The target is the Holliday junction branch migration complex subunit RuvA, from bacteria.

Target sequence: MFDYFKGKITSLTPTNCVVDINGVGYLLSISLTTYSELKVGEEFTLLAHAIYREDNQQLFGFSTTDERELFRHLISVSGVGANTARMMLSSMPPKELISAITQEQVKALKGIKGIGLRTAERIVVDLKDKVKQTGEAQEFISPEGNTNNEEALSALMMLGFSKKPVEKAIGQILQNEPGLSVEEIIKRALKKL

Starting minibinder sequence: SYLELLRALARLVYEILADPDAGVSAEARRRMREFADVYEEYLGGPQSDAEFDAAIRALRRAQ

The predicted pose of the binder on its target:
């Protein structure tokens, strides 16, 4: 029924937001990934997925089509419900979650609370060919490692900071003190942000 | 791995929340409290190193 909500973000927590449309506030459940894209007071278009149950009605909100489509794939797997899928998307961004599935990283999936070995294996079996991106260059494999810069950026964005200010802070820190660990970069950035 | 980064971030967040003199802004501290709530709810809270030294000694006795 609902495909999207376009309005002002009037309330924001890591698990929920409210979108105000002409004085009507819609409560949507969100992942940490979507949370990191939102800011109170901004206009935003949130993509929706509605779940109707006998005793509950719940709206899930997403910042991107890719996240919503991955959510829909995840809940199609036996043993993966909407809350588990939201937790998975809170634990990993969509790109990394797709990579874990397509590369059959059962250990990575098993590390998410509520996902045991059987469920992790079922996710891989059911979804590895459904979530693959088709392309002409199938040889390219995602590089394994992130730099300390990229890991610190990811961590600070998980806390809800915007990308541009974080990149600026990290750049300044590394210009003055190259060779810092990820933790040291994060600590210093938090004092500048 | 991504999960190792998430756990390391969680430990750092718990350490900072346990220290009122950590030198972070009120906004950063609020964001860290929100992250800790999600970490508890979705990932069950600490994940060893003696469950983040007993949730940083119960956040320094709930200062």
């Amino acid at each position: 029924m609902f495909d999207y909500f376009k309005g002002k973000i009037t309330s924001l927590t890591p698990t929920n937001c409210v979108v105000d449309i002409n004085g009507v506030g819609y409560l949507l459940s969100i992942s940490l990934t979507t949370y990191s894209e939102l800011k109170v007071g901004e206009e935003f278009t949130l993509l929706a997925h509605a779940i109707y149950r006998e005793d509950n009605q719940q709206l899930f909100g997403f910042s991107t089509t890719d996240e919503r489509e991955l959510f829909r794939h995840l809940i199609s797997v036996s043993g993966v419900g909407a809350n588990t899928a939201r937790m998975m998307l809170s634990s990993m961004p969509p790109k990394e979650l797709i990579s874990a599935i397509t590369q059959e990283q059962v250990k990575a999936l098993k590390g998410i609370k509520g996902i045991g070995l059987r469920t992790a294996e079922r996710i891989v079996v059911d979804l590895k060919d459904k979530v693959k991106q088709t392309g002409e260059a199938q040889e390219f494999i995602s590089p394994e490692g992130n730099t300390n810069n990229e890991e610190a950026l990811s961590a600070l964005m998980m806390l809800g900071f915007s990308k541009k200010p974080v990149e600026k802070a990290i750049g300044q820190i590394l210009q003055n003190e190259p060779g810092l660990s990820v933790e040291e970069i994060i600590k210093r950035a938090l004092k500048k942000l | 791995s991504y999960l190792e980064l998430l756990r390391a971030l969680a430990r750092l967040v718990y350490e900072i929340l346990a220290d009122p003199d950590a030198g972070v802004s009120a906004e950063a501290r609020r964001r860290m409290r929100e992250f800790a709530d999600v970490y508890e709810e979705y990932l069950g809270g600490p994940q060893s190193d003696a469950e983040f030294d007993a949730a940083i000694r119960a956040l320094r006795r709930a200062q």

All structures and binding outcomes described here are computational estimates, and none has been measured.

The first candidate carries L9I in helix 1 of the binder, which is predicted to hurt binding relative to the starting design, the initial baseline. Binder L9 rests against A155, M158 and L159, a nonpolar patch on a target helix. The I9 variant cannot be placed on the target with confidence, so its contacts are unknown. Isoleucine is as hydrophobic as leucine but branches closer to the backbone, which suggests that shape matters here. L9 is retained.

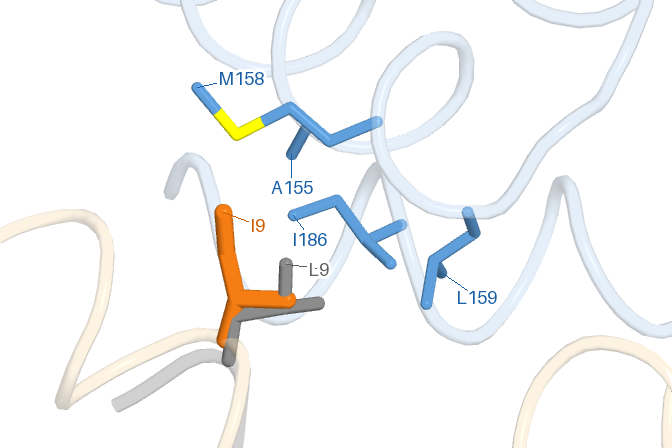
Binder replacement L9I, with the old side chain in gray, the new one in orange, and target residues A155, M158, L159 and I186 in blue. Each close-up shows one of several predicted models, with close polar atoms joined by dashes; the description keeps to bonds found in a majority of the models.

According to the prediction, the G23E candidate binds about as well as the baseline. G23, in a binder loop, only grazes target K191, whereas E23 lies against that lysine and forms a salt bridge with it. Binder Y2 also gains a backbone hydrogen bond to target E96. The added contacts bring no clear benefit, perhaps because water competes for the charged groups, and the replacement is not kept.

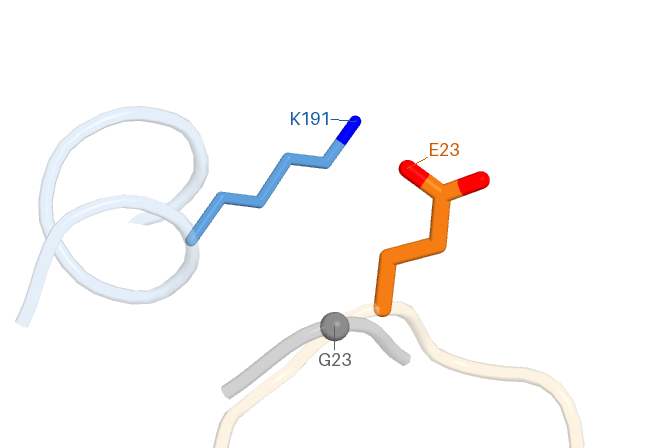
Binder replacement G23E beside target K191.

L12R, in binder helix 1, greatly weakens predicted binding. L12 contacts target I186 and K187, and with arginine in its place no reliable complex is obtained. A likely reason is that a long, positively charged side chain suits neither the nonpolar I186 nor the like charge of K187. The baseline stands.

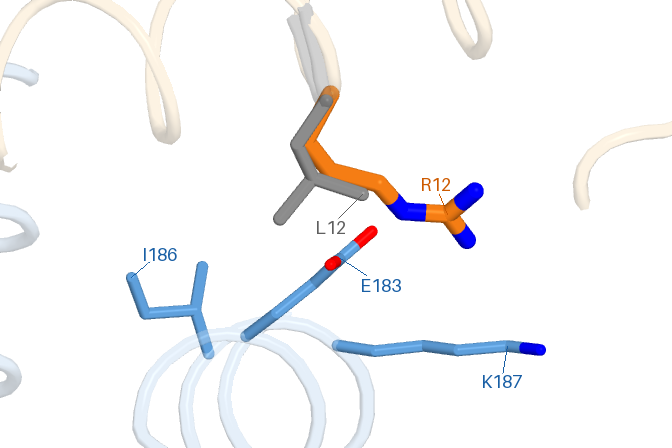
Binder replacement L12R with target E183, I186 and K187.

For I16F in binder helix 1 together with R31A in helix 2, the computed consequence for complex formation is little or no difference. I16 scarcely reaches target L190, while the larger F16 meets K187, L190 and K191. R31 contacts target L159, G160 and F161 and hydrogen bonds to the G160 backbone, but A31 keeps only F161. Elsewhere, binder V24 and V38 pick up target K191 and L32, respectively. A gain at one site may offset a loss at the other, or both may be unimportant. Neither replacement is carried forward.

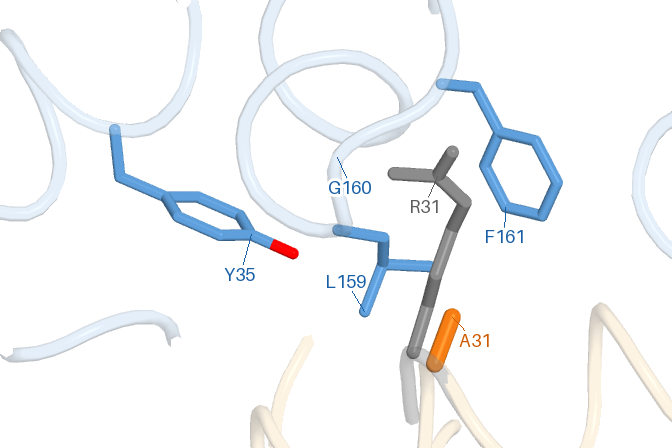
Binder replacement R31A with target Y35, L159, G160 and F161.

One would expect the candidate with Y42H, in binder helix 2, to bind roughly as tightly as the baseline. Y42 touches target T15, R86 and M87 and hydrogen bonds to R86. The smaller histidine retains only T15, while binder R7 gains a hydrogen bond to the backbone of target G111. The tyrosine's contacts therefore seem either modest in value or readily compensated. The baseline is unchanged.

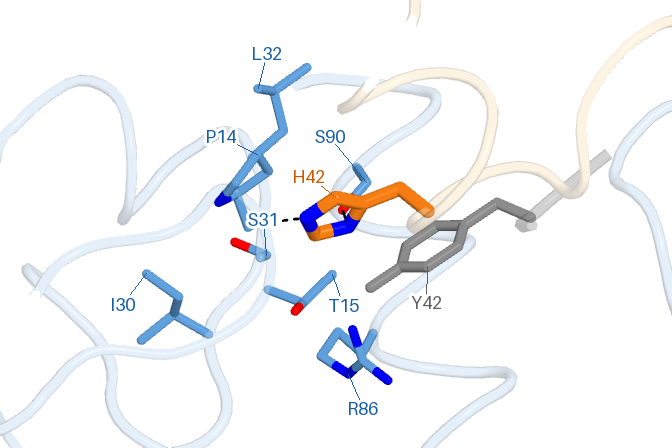
Binder replacement Y42H amid target residues including P14, T15, R86 and S90.

With R31K in the binder, the modelled interface becomes neither clearly stronger nor weaker. Lysine preserves the positive charge, the hydrogen bond to the target G160 backbone and the contacts with G160 and F161. It loses target L159, which binder V13 now touches. Together with the candidate containing R31A, this suggests that arginine is not essential here. The replacement is not adopted.

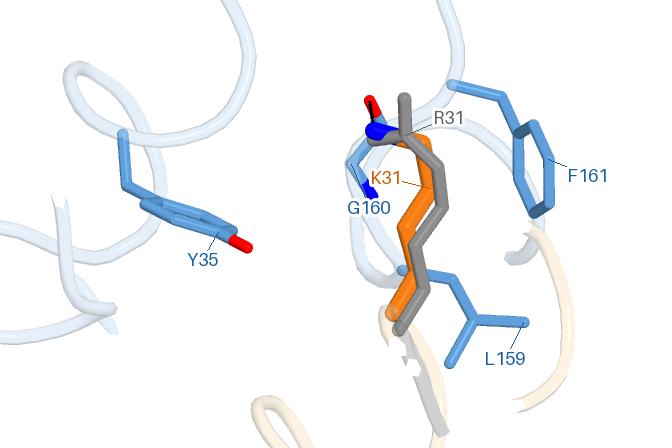
Binder replacement R31K with target Y35, L159, G160 and F161.

The next candidate combines L5F and L9Y in binder helix 1, and is predicted to hurt binding severely. In the baseline, L5 lies against target E151, and L9 against A155, M158 and L159. The variant yields no trustworthy bound arrangement. Two aromatic rings may be too bulky for this face of the target helix, although the effect cannot be assigned to either alone. Both leucines stay.

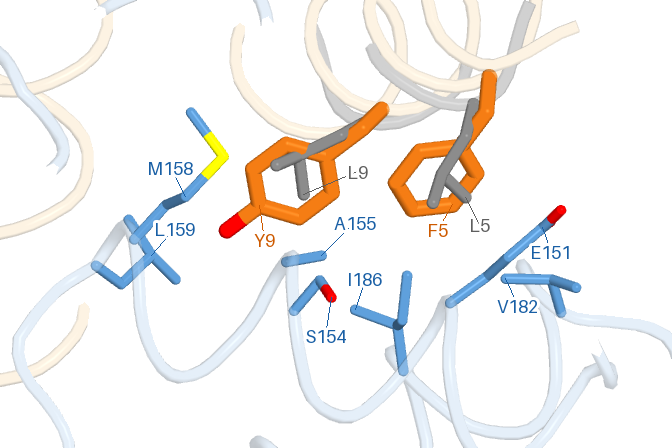
Binder replacements L5F and L9Y with target residues including E151, A155, M158 and L159.

The prediction has the L12I candidate binding better than the baseline. Binder I12 keeps the leucine's contacts with target I186 and K187 and adds E183. Nearby, binder E15 forms a salt bridge with target K187, and binder V24 reaches target K191. Given the result with arginine, the site appears to prefer a compact hydrophobic residue, and the early branching that is disfavored at position 9 may fit well here. This candidate becomes the baseline.

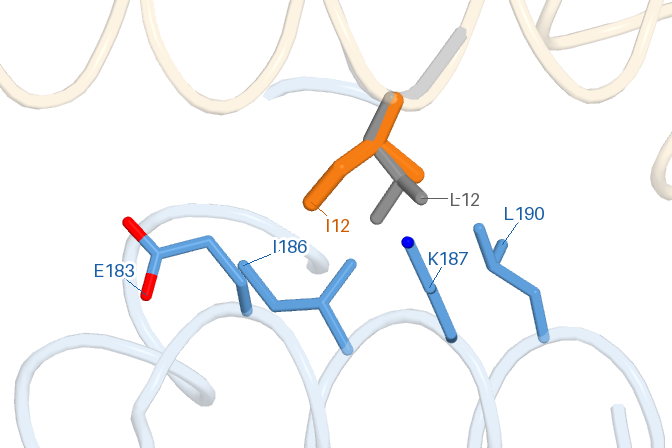
Binder replacement L12I, with the old binder superimposed on the new pose, beside target E183, I186, K187 and L190.

L3M and L6Q, made together in binder helix 1, strengthen predicted binding. Position 3 contacts target M92 both before and after. L6 only brushes target M158, whereas Q6 settles against it and hydrogen bonds to the backbone of target S91. Binder V38 also gains target L32. Glutamine plausibly suits the site because its methylene groups can lie along methionine while its amide reaches the main chain, but this candidate does not separate the two replacements. Both join L12I in the baseline.

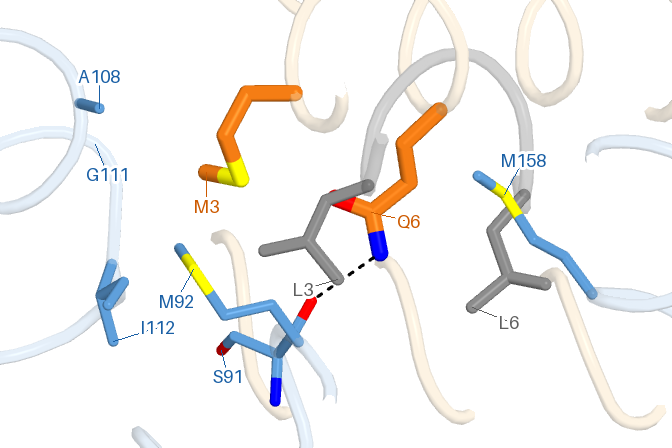
Binder replacements L3M and L6Q with target residues including S91, M92, G111 and M158.

For A8R in binder helix 1, the computed effect on complex formation is negligible. A8 makes marginal contact with target E183, while R8 forms salt bridges with both E151 and E183, and binder M3 gains target G111. As with G23E, new charge pairs give no clear advantage, possibly because desolvating and ordering a flexible side chain costs about as much as they return. A8 is retained.

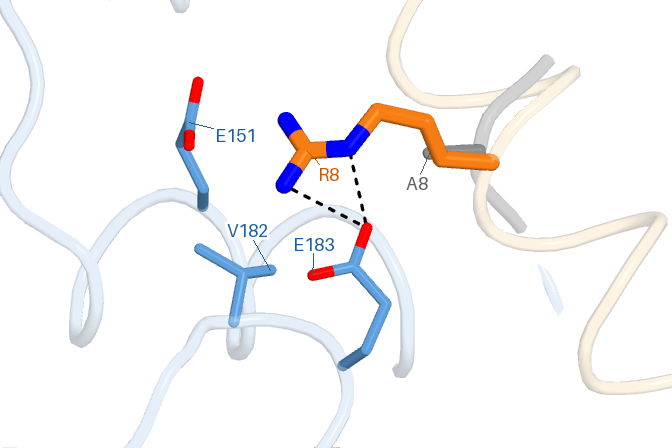
Binder replacement A8R with target E151, V182 and E183.

A candidate with L9I in binder helix 1 and F35L in helix 2 would be expected to bind far more weakly than the baseline. L9 and F35 both contact target L159, with L9 also covering A155 and M158. No dependable complex emerges for the variant. L9I was already unfavorable alone, and shrinking F35 may further disturb the same hydrophobic cluster, though F35L is not examined separately. Neither is kept.

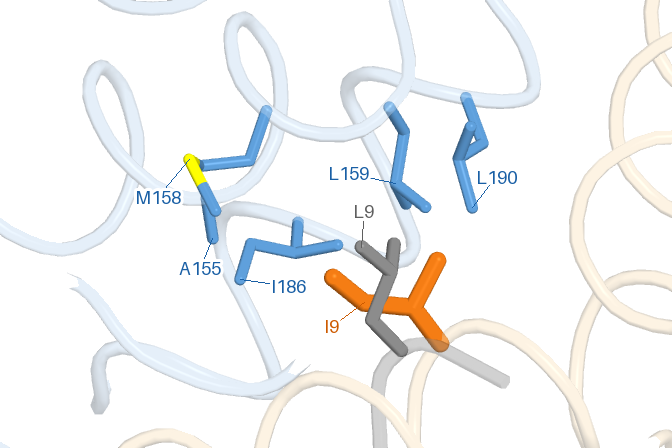
Binder replacement L9I with target A155, M158, L159, I186 and L190.

Under E34R, in binder helix 2, the predicted interface is about as strong as before. Glutamate and arginine alike only skim target Y35, and a backbone hydrogen bond between binder E41 and target K113 is lost. Tolerance of a charge reversal suggests that position 34 is peripheral. The baseline keeps E34.

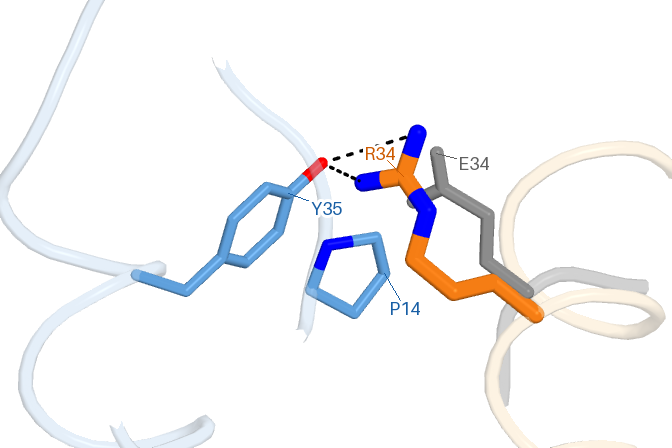
Binder replacement E34R near target P14 and Y35.

Another candidate pairs L5W in binder helix 1 with V38Y in helix 2, and is predicted to impair binding greatly. In the baseline, L5 contacts target P143, E151, A155 and M158, of which W5 keeps only P143. V38 touches target L32, and Y38 adds P14, T15 and a hydrogen bond to S90. Binder Y42 loses its hydrogen bond to target R86 and its contact with S90, and the hydrogen bond from binder Q6 moves from the target backbone at S91 to S90. Binder V13 and A28 gain target L159 and F161, respectively. The larger rings may shift the binder at the expense of close packing at position 5, but their individual effects are unresolved. Both are discarded.

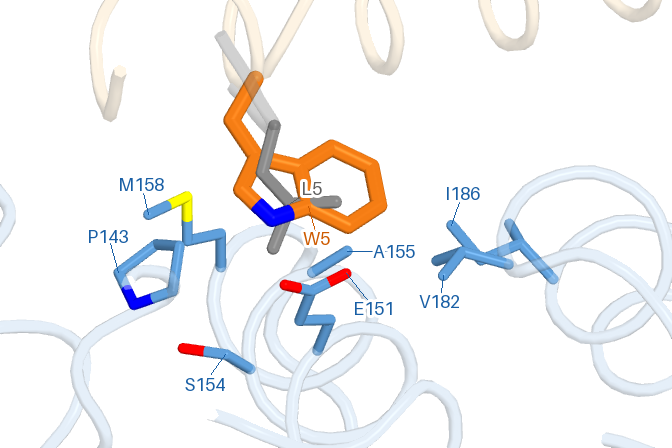
Binder replacement L5W with target residues including P143, E151, A155 and M158.

According to the prediction, the Q6M candidate binds worse than the baseline. Binder M6 still contacts target M158 but cannot make glutamine's hydrogen bond to the S91 backbone. New contacts from binder V38 to target P14 and from binder Y42 to target T15 apparently do not compensate. The result supports a role for the amide at position 6, and Q6 is retained.

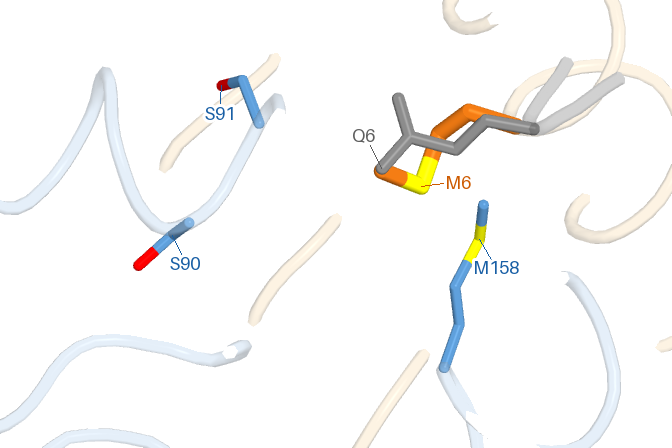
Binder replacement Q6M with target S90, S91 and M158.

Y42E, in binder helix 2, greatly strengthens predicted binding. In the baseline, Y42 hydrogen bonds to target R86, lies against M87 and S90, and shares a main-chain hydrogen bond with K113. E42 keeps M87 and forms a salt bridge with R86. Binder Y2 and M3 both gain target S91, and Y2 exchanges its packing against target E96 for a backbone hydrogen bond. Binder Q6 loses its bond to target S91, and binder M32 loses target L159. Since histidine gave up the R86 contact at no evident cost, the benefit probably comes from pairing a negative charge with this arginine, which neither ring offers. Y42E is carried forward.

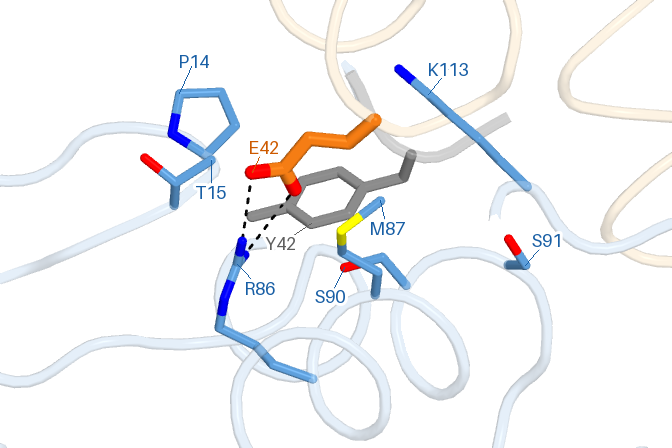
Binder replacement Y42E with target residues including R86, M87, S90 and K113.

This last candidate ranks highest in the series. It carries L3M, L6Q, L12I and Y42E, has a confidently modelled interface, and is predicted to bind far better than the starting design.

Final sequence: SYMELQRALARIVYEILADPDAGVSAEARRRMREFADVYEEELGGPQSDAEFDAAIRALRRAQ

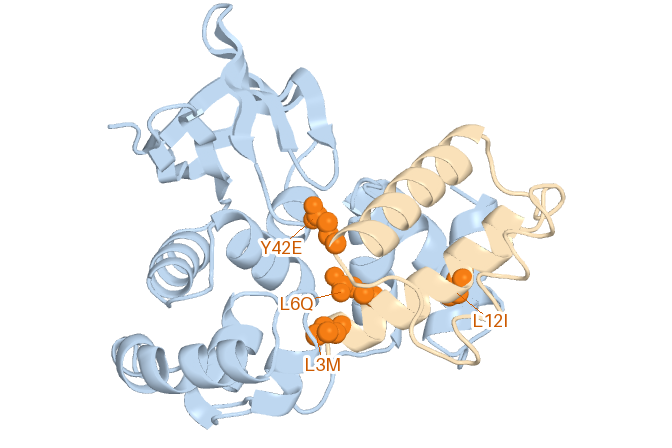
The whole final complex, with the target in pale blue, the binder in pale orange, and the side chains changed by L3M, L6Q, L12I and Y42E as orange spheres.

The predictions favor a binder that covers the target's A155, M158 and L159 patch with closely fitting hydrophobic side chains: leucine at binder positions 5 and 9 and phenylalanine at 35. Isoleucine is preferred at position 12, against target E183, I186 and K187. Two polar residues are also favored: glutamate at 42, paired with target R86, and glutamine at 6, which contacts target M158 and hydrogen bonds to the target backbone, at S90 in the final model. Binder Y2 and M3 extend the interface around target S91, although the separate value of M3 is unknown.

The predictions disfavor isoleucine at binder position 9, alone or with F35L, as well as arginine at 12, methionine at 6, and the bulky pairs L5F with L9Y and L5W with V38Y. Binder positions 31 and 34 tolerate the replacements examined, and added salt bridges from positions 8 and 23 leave predicted binding about the same, so the value of a charge pair on this target appears to depend on where it sits.